Scientist: The target is a bacterial gamma-glutamylcyclotransferase AIG2-like domain-containing protein: MLYFAYGSNMDWEQMRQRCPSAKFVSIAKLKDYRFAIARTSHSRGCGSAGVLPQAGANVWGIVYEIDAKDFGPLDAAEDFVPGRGKNSYTRRECTVYADGDEGKTFLVSLYFPEVEENPPLPNAEYKRLIVGGARHWRLPQGYVVELERMKVAKDGKGRIRR

The starting minibinder is: MRRLRGLSEEESERYFRRGERILRELRRLRRELRRLDPEFAREVQEEIDHLREVKREFPSERPEARMVEHFLRMAEEALEEWRRRLRRR

Co-folded model of the target and the binder:
């Protein structure tokens, strides 16, 4: 089963711990979405990443192949329970493009946020996982530069849950 | 013996030799640039360091062929672009 990571699961060490079966497939582009800090992560105590619809924008990430059994731990990390009415993230399928080549597609699972109007800033550790993963896998340099501009909480505070 | 998951020993050895070849070329380019364009030489050094880190994991991780192909391809594309950049100077 294919999974598209665009947030902290781009960090290989974290991904291997969450999904021991994970295998690298490709870097890929999600077309007509933009990367954003989209909501509170109560487990991290800061803002967390999402993808939001935006014509003409792209999100880059990593396609992993994982065993079906590893989706349980992954869903738990994203605060998603299948069939539950209220989730922080919801797992859905989308098409992504291998290496950005629109002639080579993957149908992947990815997590979409329950979007907050005014999400808190991410903390420095969370940003480091995302930017470090993007650099490690050699996502396009222009995209990595945009991720590096991510604002973080100056005094270590992210927004706490309500 | 280093063996990539899903490949024979011979196939894995070809990837290893390819990696050694690209590292040699990157080191040569860095030497040429050291006095001429130190900032450019630093960009090349960053790629050398990245490939060495990936290669260091081979004995303990047994990385998949797709992962190795990805990193080798990225390094080769960078070298090719950097050679074009140098020729334009």
């Amino acid at each position: 089963m294919l999974y598209f990571a665009y947030g902290s699961n781009m960090d290989w060490e974290q991904m291997r711990q969450r999904c021991p079966s994970a295998k690298f497939v490709s870097i890929a582009k999600l077309k007509d979405y933009r990367f954003a800090i989209a909501r509170t992560s109560h487990s991290r105590g800061c803002g967390s990443a999402g993808v939001l619809p935006q014509a003409g924008a792209n999100v880059w990430g990593i396609v992993y192949e994982i065993d079906a059994k590893d989706f349980g731990p992954l869903d738990a990390a994203e605060d998603f329970v299948p069939g539950r009415g209220k989730n922080s993230y919801t797992r859905r399928e989308c098409t992504v493009y291998a290496d950005g080549d629109e002639g080579k597609t993957f149908l992947v699972s990815l997590y979409f946020p329950e979007v907050e109007e005014n999400p808190p800033l991410p903390n420095a550790e969370y940003k480091r996982l995302i930017v470090g993963g993007a650099r490690h896998w050699r996502l396009p340099q222009g995209y990595v530069v945009e991720l590096e501009r991510m604002k973080v909480a100056k005094d270590g505070k992210g927004r706490i849950r309500r | 013996m280093r063996r990539l998951r899903g490949l024979s020993e011979e196939e894995s050895e070809r990837y290893f030799r390819r990696g050694e070849r690209i590292l040699r070329e990157l080191r040569r380019l860095r030497r040429e640039l050291r006095r001429l364009d130190p900032e450019f030489a630093r960009e090349v050094q960053e790629e050398i360091d990245h490939l060495r880190e990936v290669k260091r994991e081979f004995p303990s991780e047994r990385p998949e062929a797709r992962m190795v192909e990805h990193f080798l391809r990225m390094a080769e594309e960078a070298l090719e672009e950097w050679r074009r950049r140098l020729r334009r100077r």

Colleague: Every structure and every effect on binding here is a computed prediction, not a measurement.

Scientist: Binder E64 rests against target K23, F71 against H136 and W137, and R73 forms a salt bridge with D99. Does E64K+F71Y+R73G make predicted binding better or worse?

Colleague: Much worse, most likely, and no reliable pose emerges. Lysine beside target K23 may be repelled, while glycine gives up the salt bridge and may loosen the helix. The starting design remains the parent.

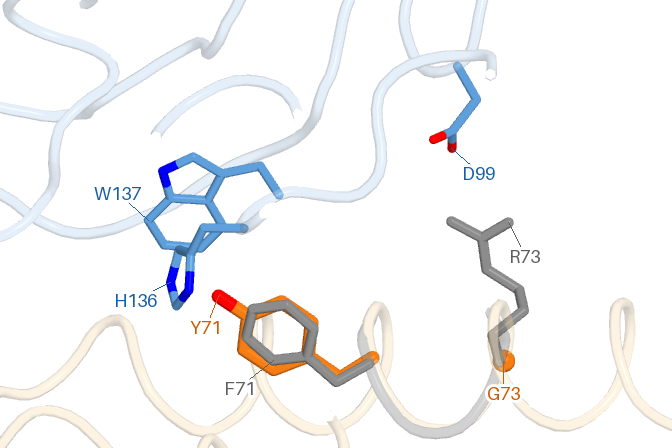
F71Y and R73G on the parent's pose near target D99, H136 and W137, with old side chains gray, new ones orange and target residues blue. Only one of the repeated predictions is pictured each time, with dashes for its possible hydrogen bonds; the text counts only contacts that most of the models share.

Scientist: Binder F40 has no steady target contact, unlike F71. Would F40L+F71I likely compromise the binder's hold?

Colleague: Yes, severely, by prediction, and its placement becomes uncertain. Branched isoleucine may not replace a flat ring against target H136 and W137. The parent stays.

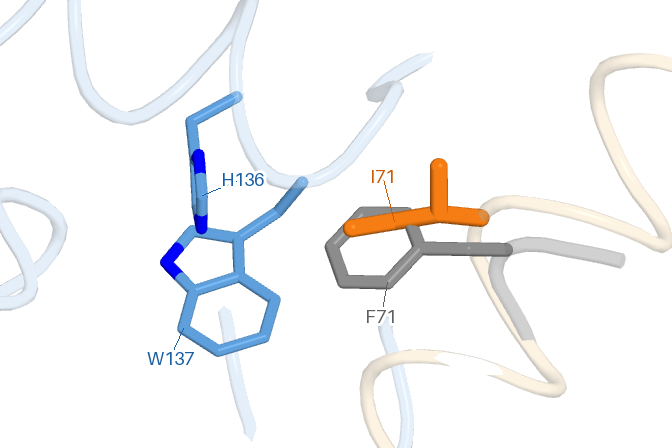
F71I beside target H136 and W137.

Scientist: Binder R66 lies against target V25, and R73 pairs with D99. Is R66Q+R73K an upgrade?

Colleague: No, a large predicted downgrade, with no dependable pose. The mutations look mild, but both shorten an arginine, perhaps costing reach and packing surface. Neither is kept.

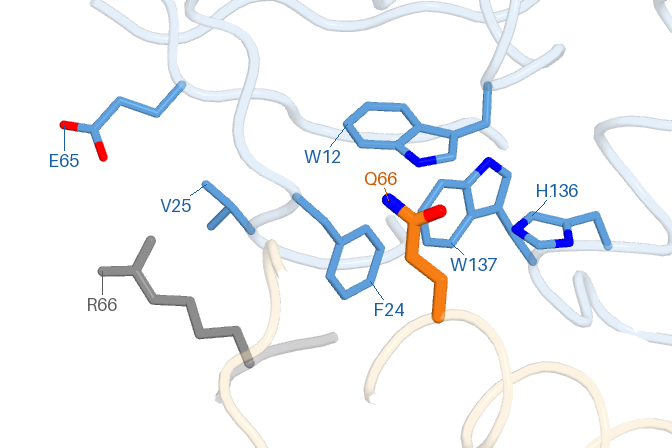
R66Q on the parent's pose near target F24 and V25.

Scientist: Binder R27 makes no lasting target contact, while M74 leans on target R138. How would R27E+M74F change engagement?

Colleague: It strengthens predicted engagement, and this variant becomes the parent. E27 stays off the interface, and F74 still meets R138. An aromatic face can stack on arginine's flat, charged end, a plausible explanation, though the mutations aren't tested separately.

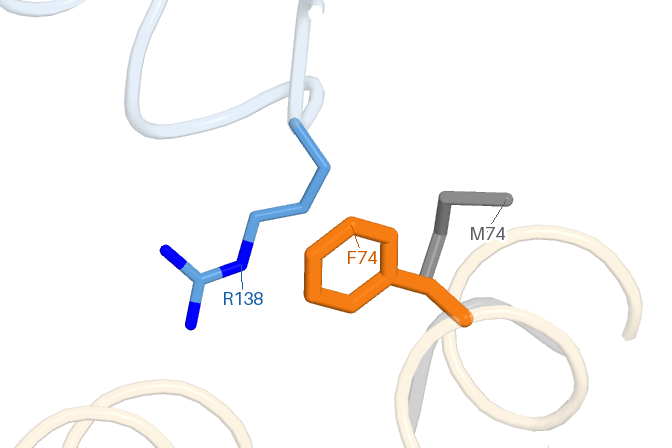
M74F beside target R138.

Scientist: Binder E47 forms a salt bridge with target R138, while E57 and P59 have no steady contacts. Does E47I+E57Q+P59E hold on more tightly?

Colleague: Seemingly yes, in the model, so all three carry forward. I47 only grazes R138, but binder E46 takes over the salt bridge. Q57 brushes target W12 and H136, and E59 makes no lasting contact. E46 may be a better-placed partner for R138, but no single mutation can take the credit.

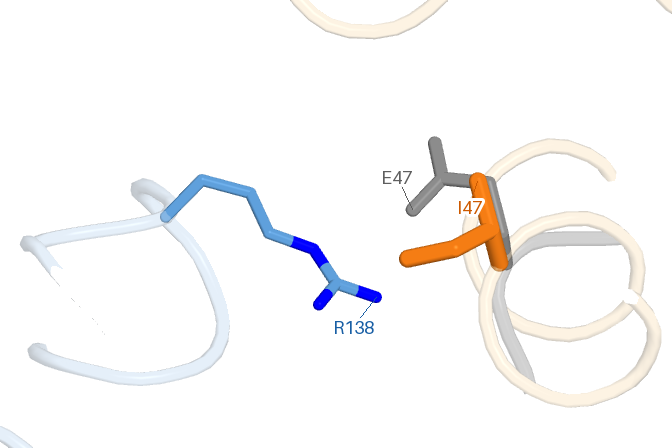
E47I beside target R138.

Scientist: Binder R66 sits against target V25, and M67 nestles among W12, F24 and W137. Is binding impaired by R66V+M67L?

Colleague: Yes, the prediction is heavily impaired, so the parent stands. V66 only skims F24 and V25, and L67 keeps F24 and W137 but loses W12. These shorter, branched side chains probably cannot span the same surface.

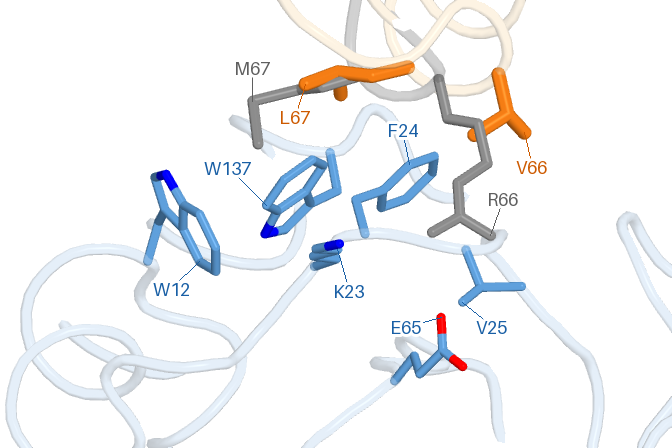
R66V and M67L near target W12, F24, V25 and W137.

Scientist: Neither F40 nor W82 in the binder steadily touches the target. Does predicted binding get worse or better with F40L+W82Y?

Colleague: Better, most likely, making this the new parent. L40 and Y82 also stay off the interface, so contacts don't explain the gain. F40L's presence here suggests that F71I was the trouble in their earlier pairing.

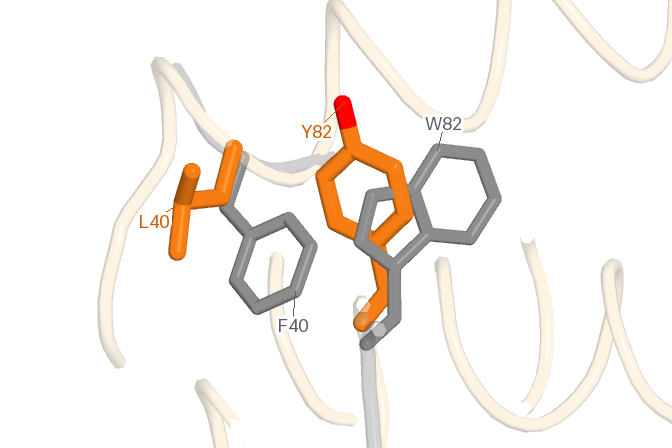
F40L and W82Y, with no target residue close enough to draw.

Scientist: Binder L40 is off the interface, E61 forms a salt bridge with target R16, and F74 rests on R138. Would L40R+E61Y+F74D compromise the hold?

Colleague: Yes, it is expected to suffer greatly, with no credible pose. Tyrosine cannot match the charge of R16, and aspartate offers R138 a charge but little packing surface. The parent is unchanged.

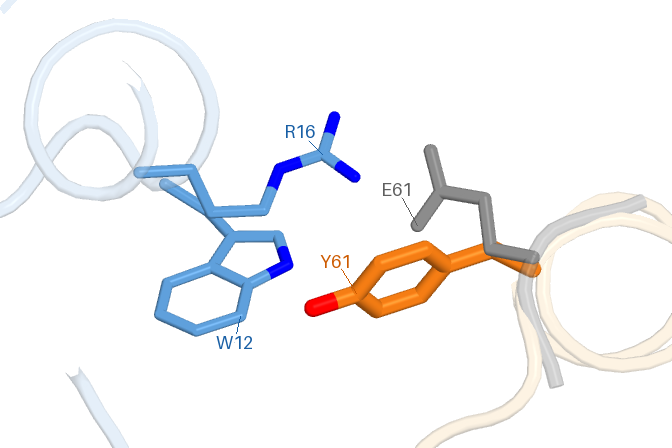
E61Y on the parent's pose near target W12 and R16.

Scientist: Binder E46 pairs with target R138, R66 now covers F24 and V25, and M67 meets W12, F24 and W137. Is E46Y+R66V+M67L an upgrade?

Colleague: No, a steep predicted downgrade, and it is dropped. The binder has no clear placement. R66V+M67L already fares poorly, and removing the charge at 46 may add to the damage.

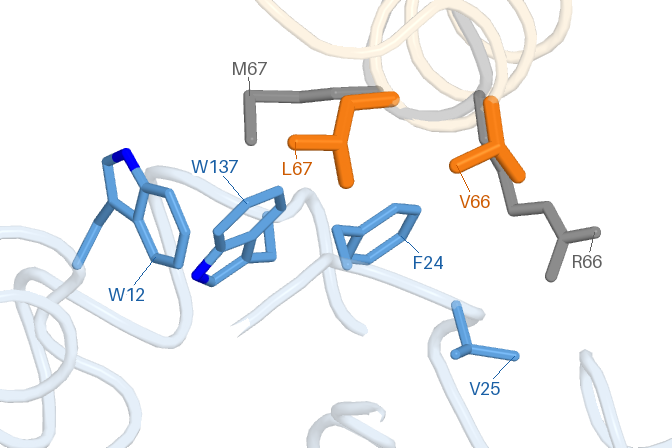
R66V and M67L on the parent's pose near target W12, F24, V25 and W137.

Scientist: Binder F71 contacts target H136 and W137, and F74 contacts R138. How would F71I+F74E change engagement?

Colleague: It sharply weakens computed engagement, leaving the pose unresolved. Losing both rings probably strips away too much packing for an acid near R138 to compensate. Both phenylalanines stay.

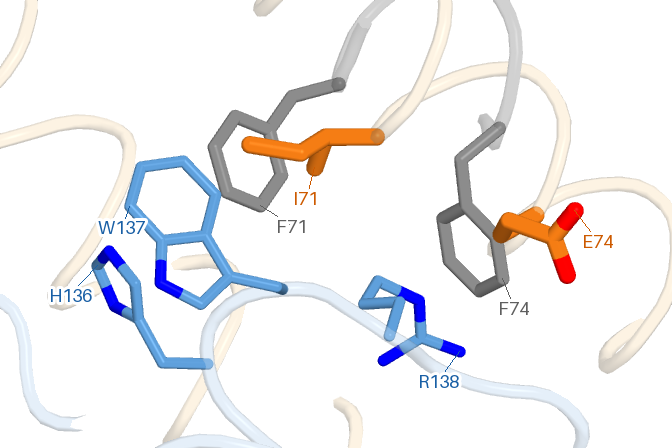
F71I and F74E near target H136, W137 and R138.

Scientist: Binder E64 touches target K23, M67 the aromatic cluster, and F74 R138. Does E64Y+M67L+F74N grip more tightly?

Colleague: Seemingly not; the modelled grip loosens drastically, without a trustworthy pose. Leucine may again miss target W12, small polar asparagine may cover R138 poorly, and tyrosine removes a negative charge near K23. None carries forward.

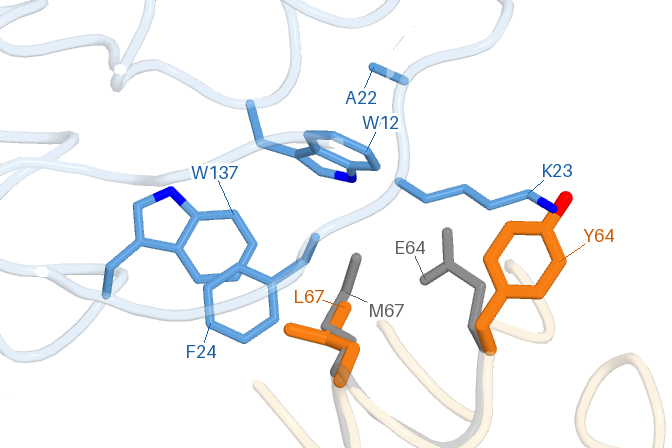
E64Y and M67L on the parent's pose near target W12, K23, F24 and W137.

Scientist: Binder E61 pairs with target R16, and F71 lies against H136 and W137. Is binding impaired by E61P+F71Y?

Colleague: Yes, strongly, as predicted, and no convincing pose remains. Proline removes the salt bridge and may distort its helix, while tyrosine's hydroxyl may not fit. Either could be responsible, and the parent stays.

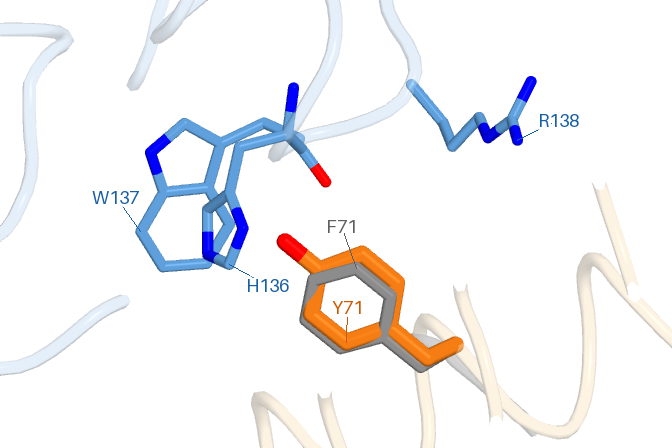
F71Y on the parent's pose near target H136, W137 and R138.

Scientist: Binder H50 packs against target H136 and R138, hydrogen bonding to R138 and the H136 backbone. E46 pairs with R138, and E64 touches K23. Is predicted binding better or worse with E46M+H50E+E64W?

Colleague: Far worse, most likely, with no settled pose, so it is discarded. Glutamate at 50 normally cannot donate a hydrogen bond as histidine can, and the other mutations remove acids beside positive target residues.

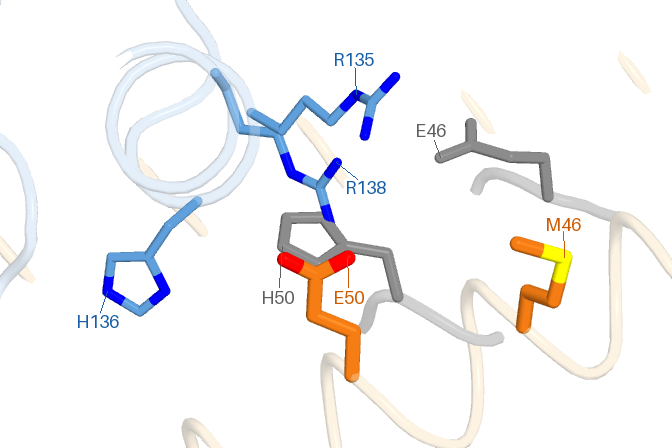
E46M and H50E near target R135, H136 and R138.

Scientist: Binder R66 covers target F24 and V25, and F71 covers H136 and W137. Would R66L+F71I compromise the hold?

Colleague: Yes, the predicted hold is much weaker, and the parent stands. The binder shifts, L66 scarcely reaches V25, and I71 has no steady contact. Binder E46 also loses R138, and M67 loses W12. Hydrophobicity alone seems insufficient, and these side chains may position their neighbours too.

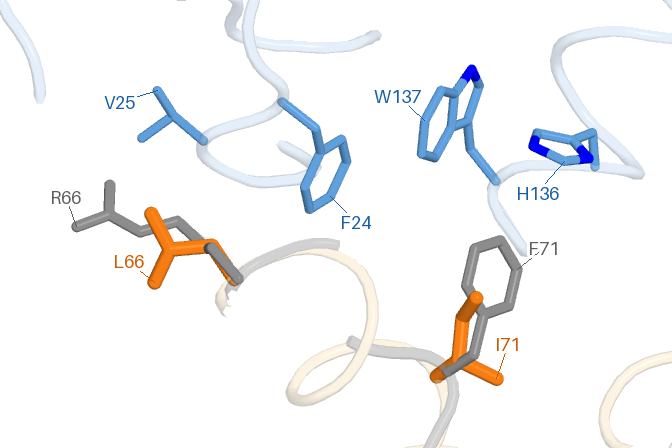
R66L and F71I near target F24, V25, H136 and W137.

Scientist: Binder H50 bonds to target H136 and R138, Q57 brushes H136, and R66 rests on F24 and V25. Is H50E+Q57L+R66E an upgrade?

Colleague: No, a major predicted downgrade with an uncertain pose, so it isn't kept. Losing histidine's ring and bonds, along with arginine's long packing surface, is the likely cost.

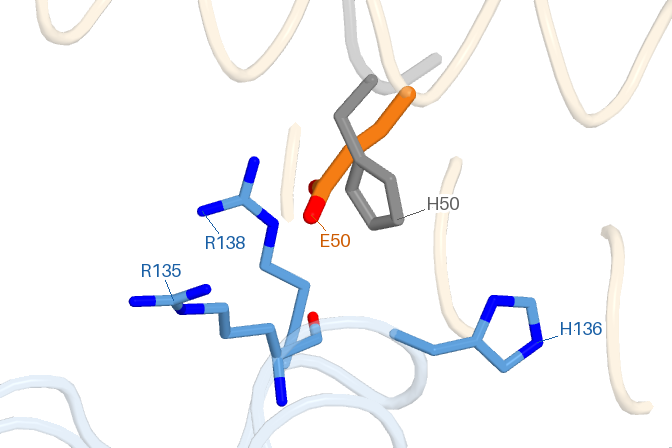
H50E on the parent's pose near target R135, H136 and R138.

Scientist: Binder M67 fits among target W12, F24 and W137, and F74 lies on R138. How would M67I+F74D change engagement?

Colleague: It greatly weakens predicted engagement, and no reliable pose is found. Isoleucine probably lacks methionine's flexible reach, and aspartate again removes the ring beside R138. The parent stays.

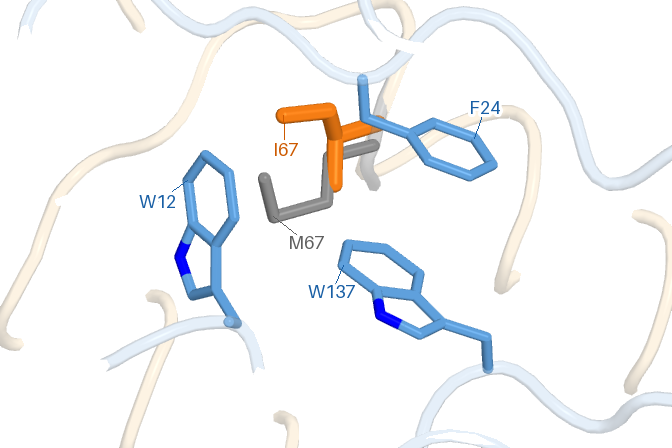
M67I on the parent's pose near target W12, F24 and W137.

Scientist: Which design comes out best overall?

Colleague: The one carrying R27E+F40L+E47I+E57Q+P59E+M74F+W82Y, with a confidently modelled interface and far better predicted binding than the start: MRRLRGLSEEESERYFRRGERILRELERLRRELRRLDPELAREVQEIIDHLREVKRQFESERPEARMVEHFLRFAEEALEEYRRRLRRR

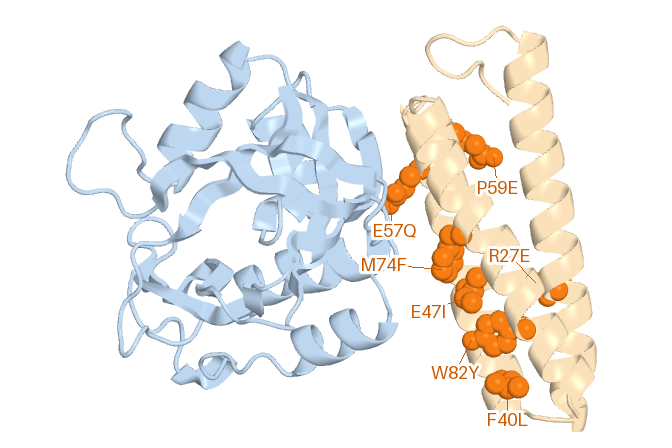
The final complex, with the target pale blue, the binder pale orange and side chains that differ from the start as orange spheres.

Scientist: What does this target want from a binder?

Colleague: The predictions favor close packing on its aromatic patch from the binder's third helix. Flexible M67 reaches target W12, F24 and W137, and aromatic F71 covers H136 and W137. Long R66 lies across F24 and V25. Binder H70, never varied, touches F24 and I27 and hydrogen bonds to the W137 backbone.

Around target R138, they favor an acid at binder position 46, a hydrogen-bonding histidine at 50 and phenylalanine at 74. Binder E61 pairs with target R16, and E64 sits against K23.

They disfavor branched replacements at 67 and 71, tyrosine at 71, shorter side chains at 66, acids or small polar residues at 74, glutamate at 50, and losing the acids at 46, 61 or 64. Every variant combines mutations, so these individual preferences remain inferences.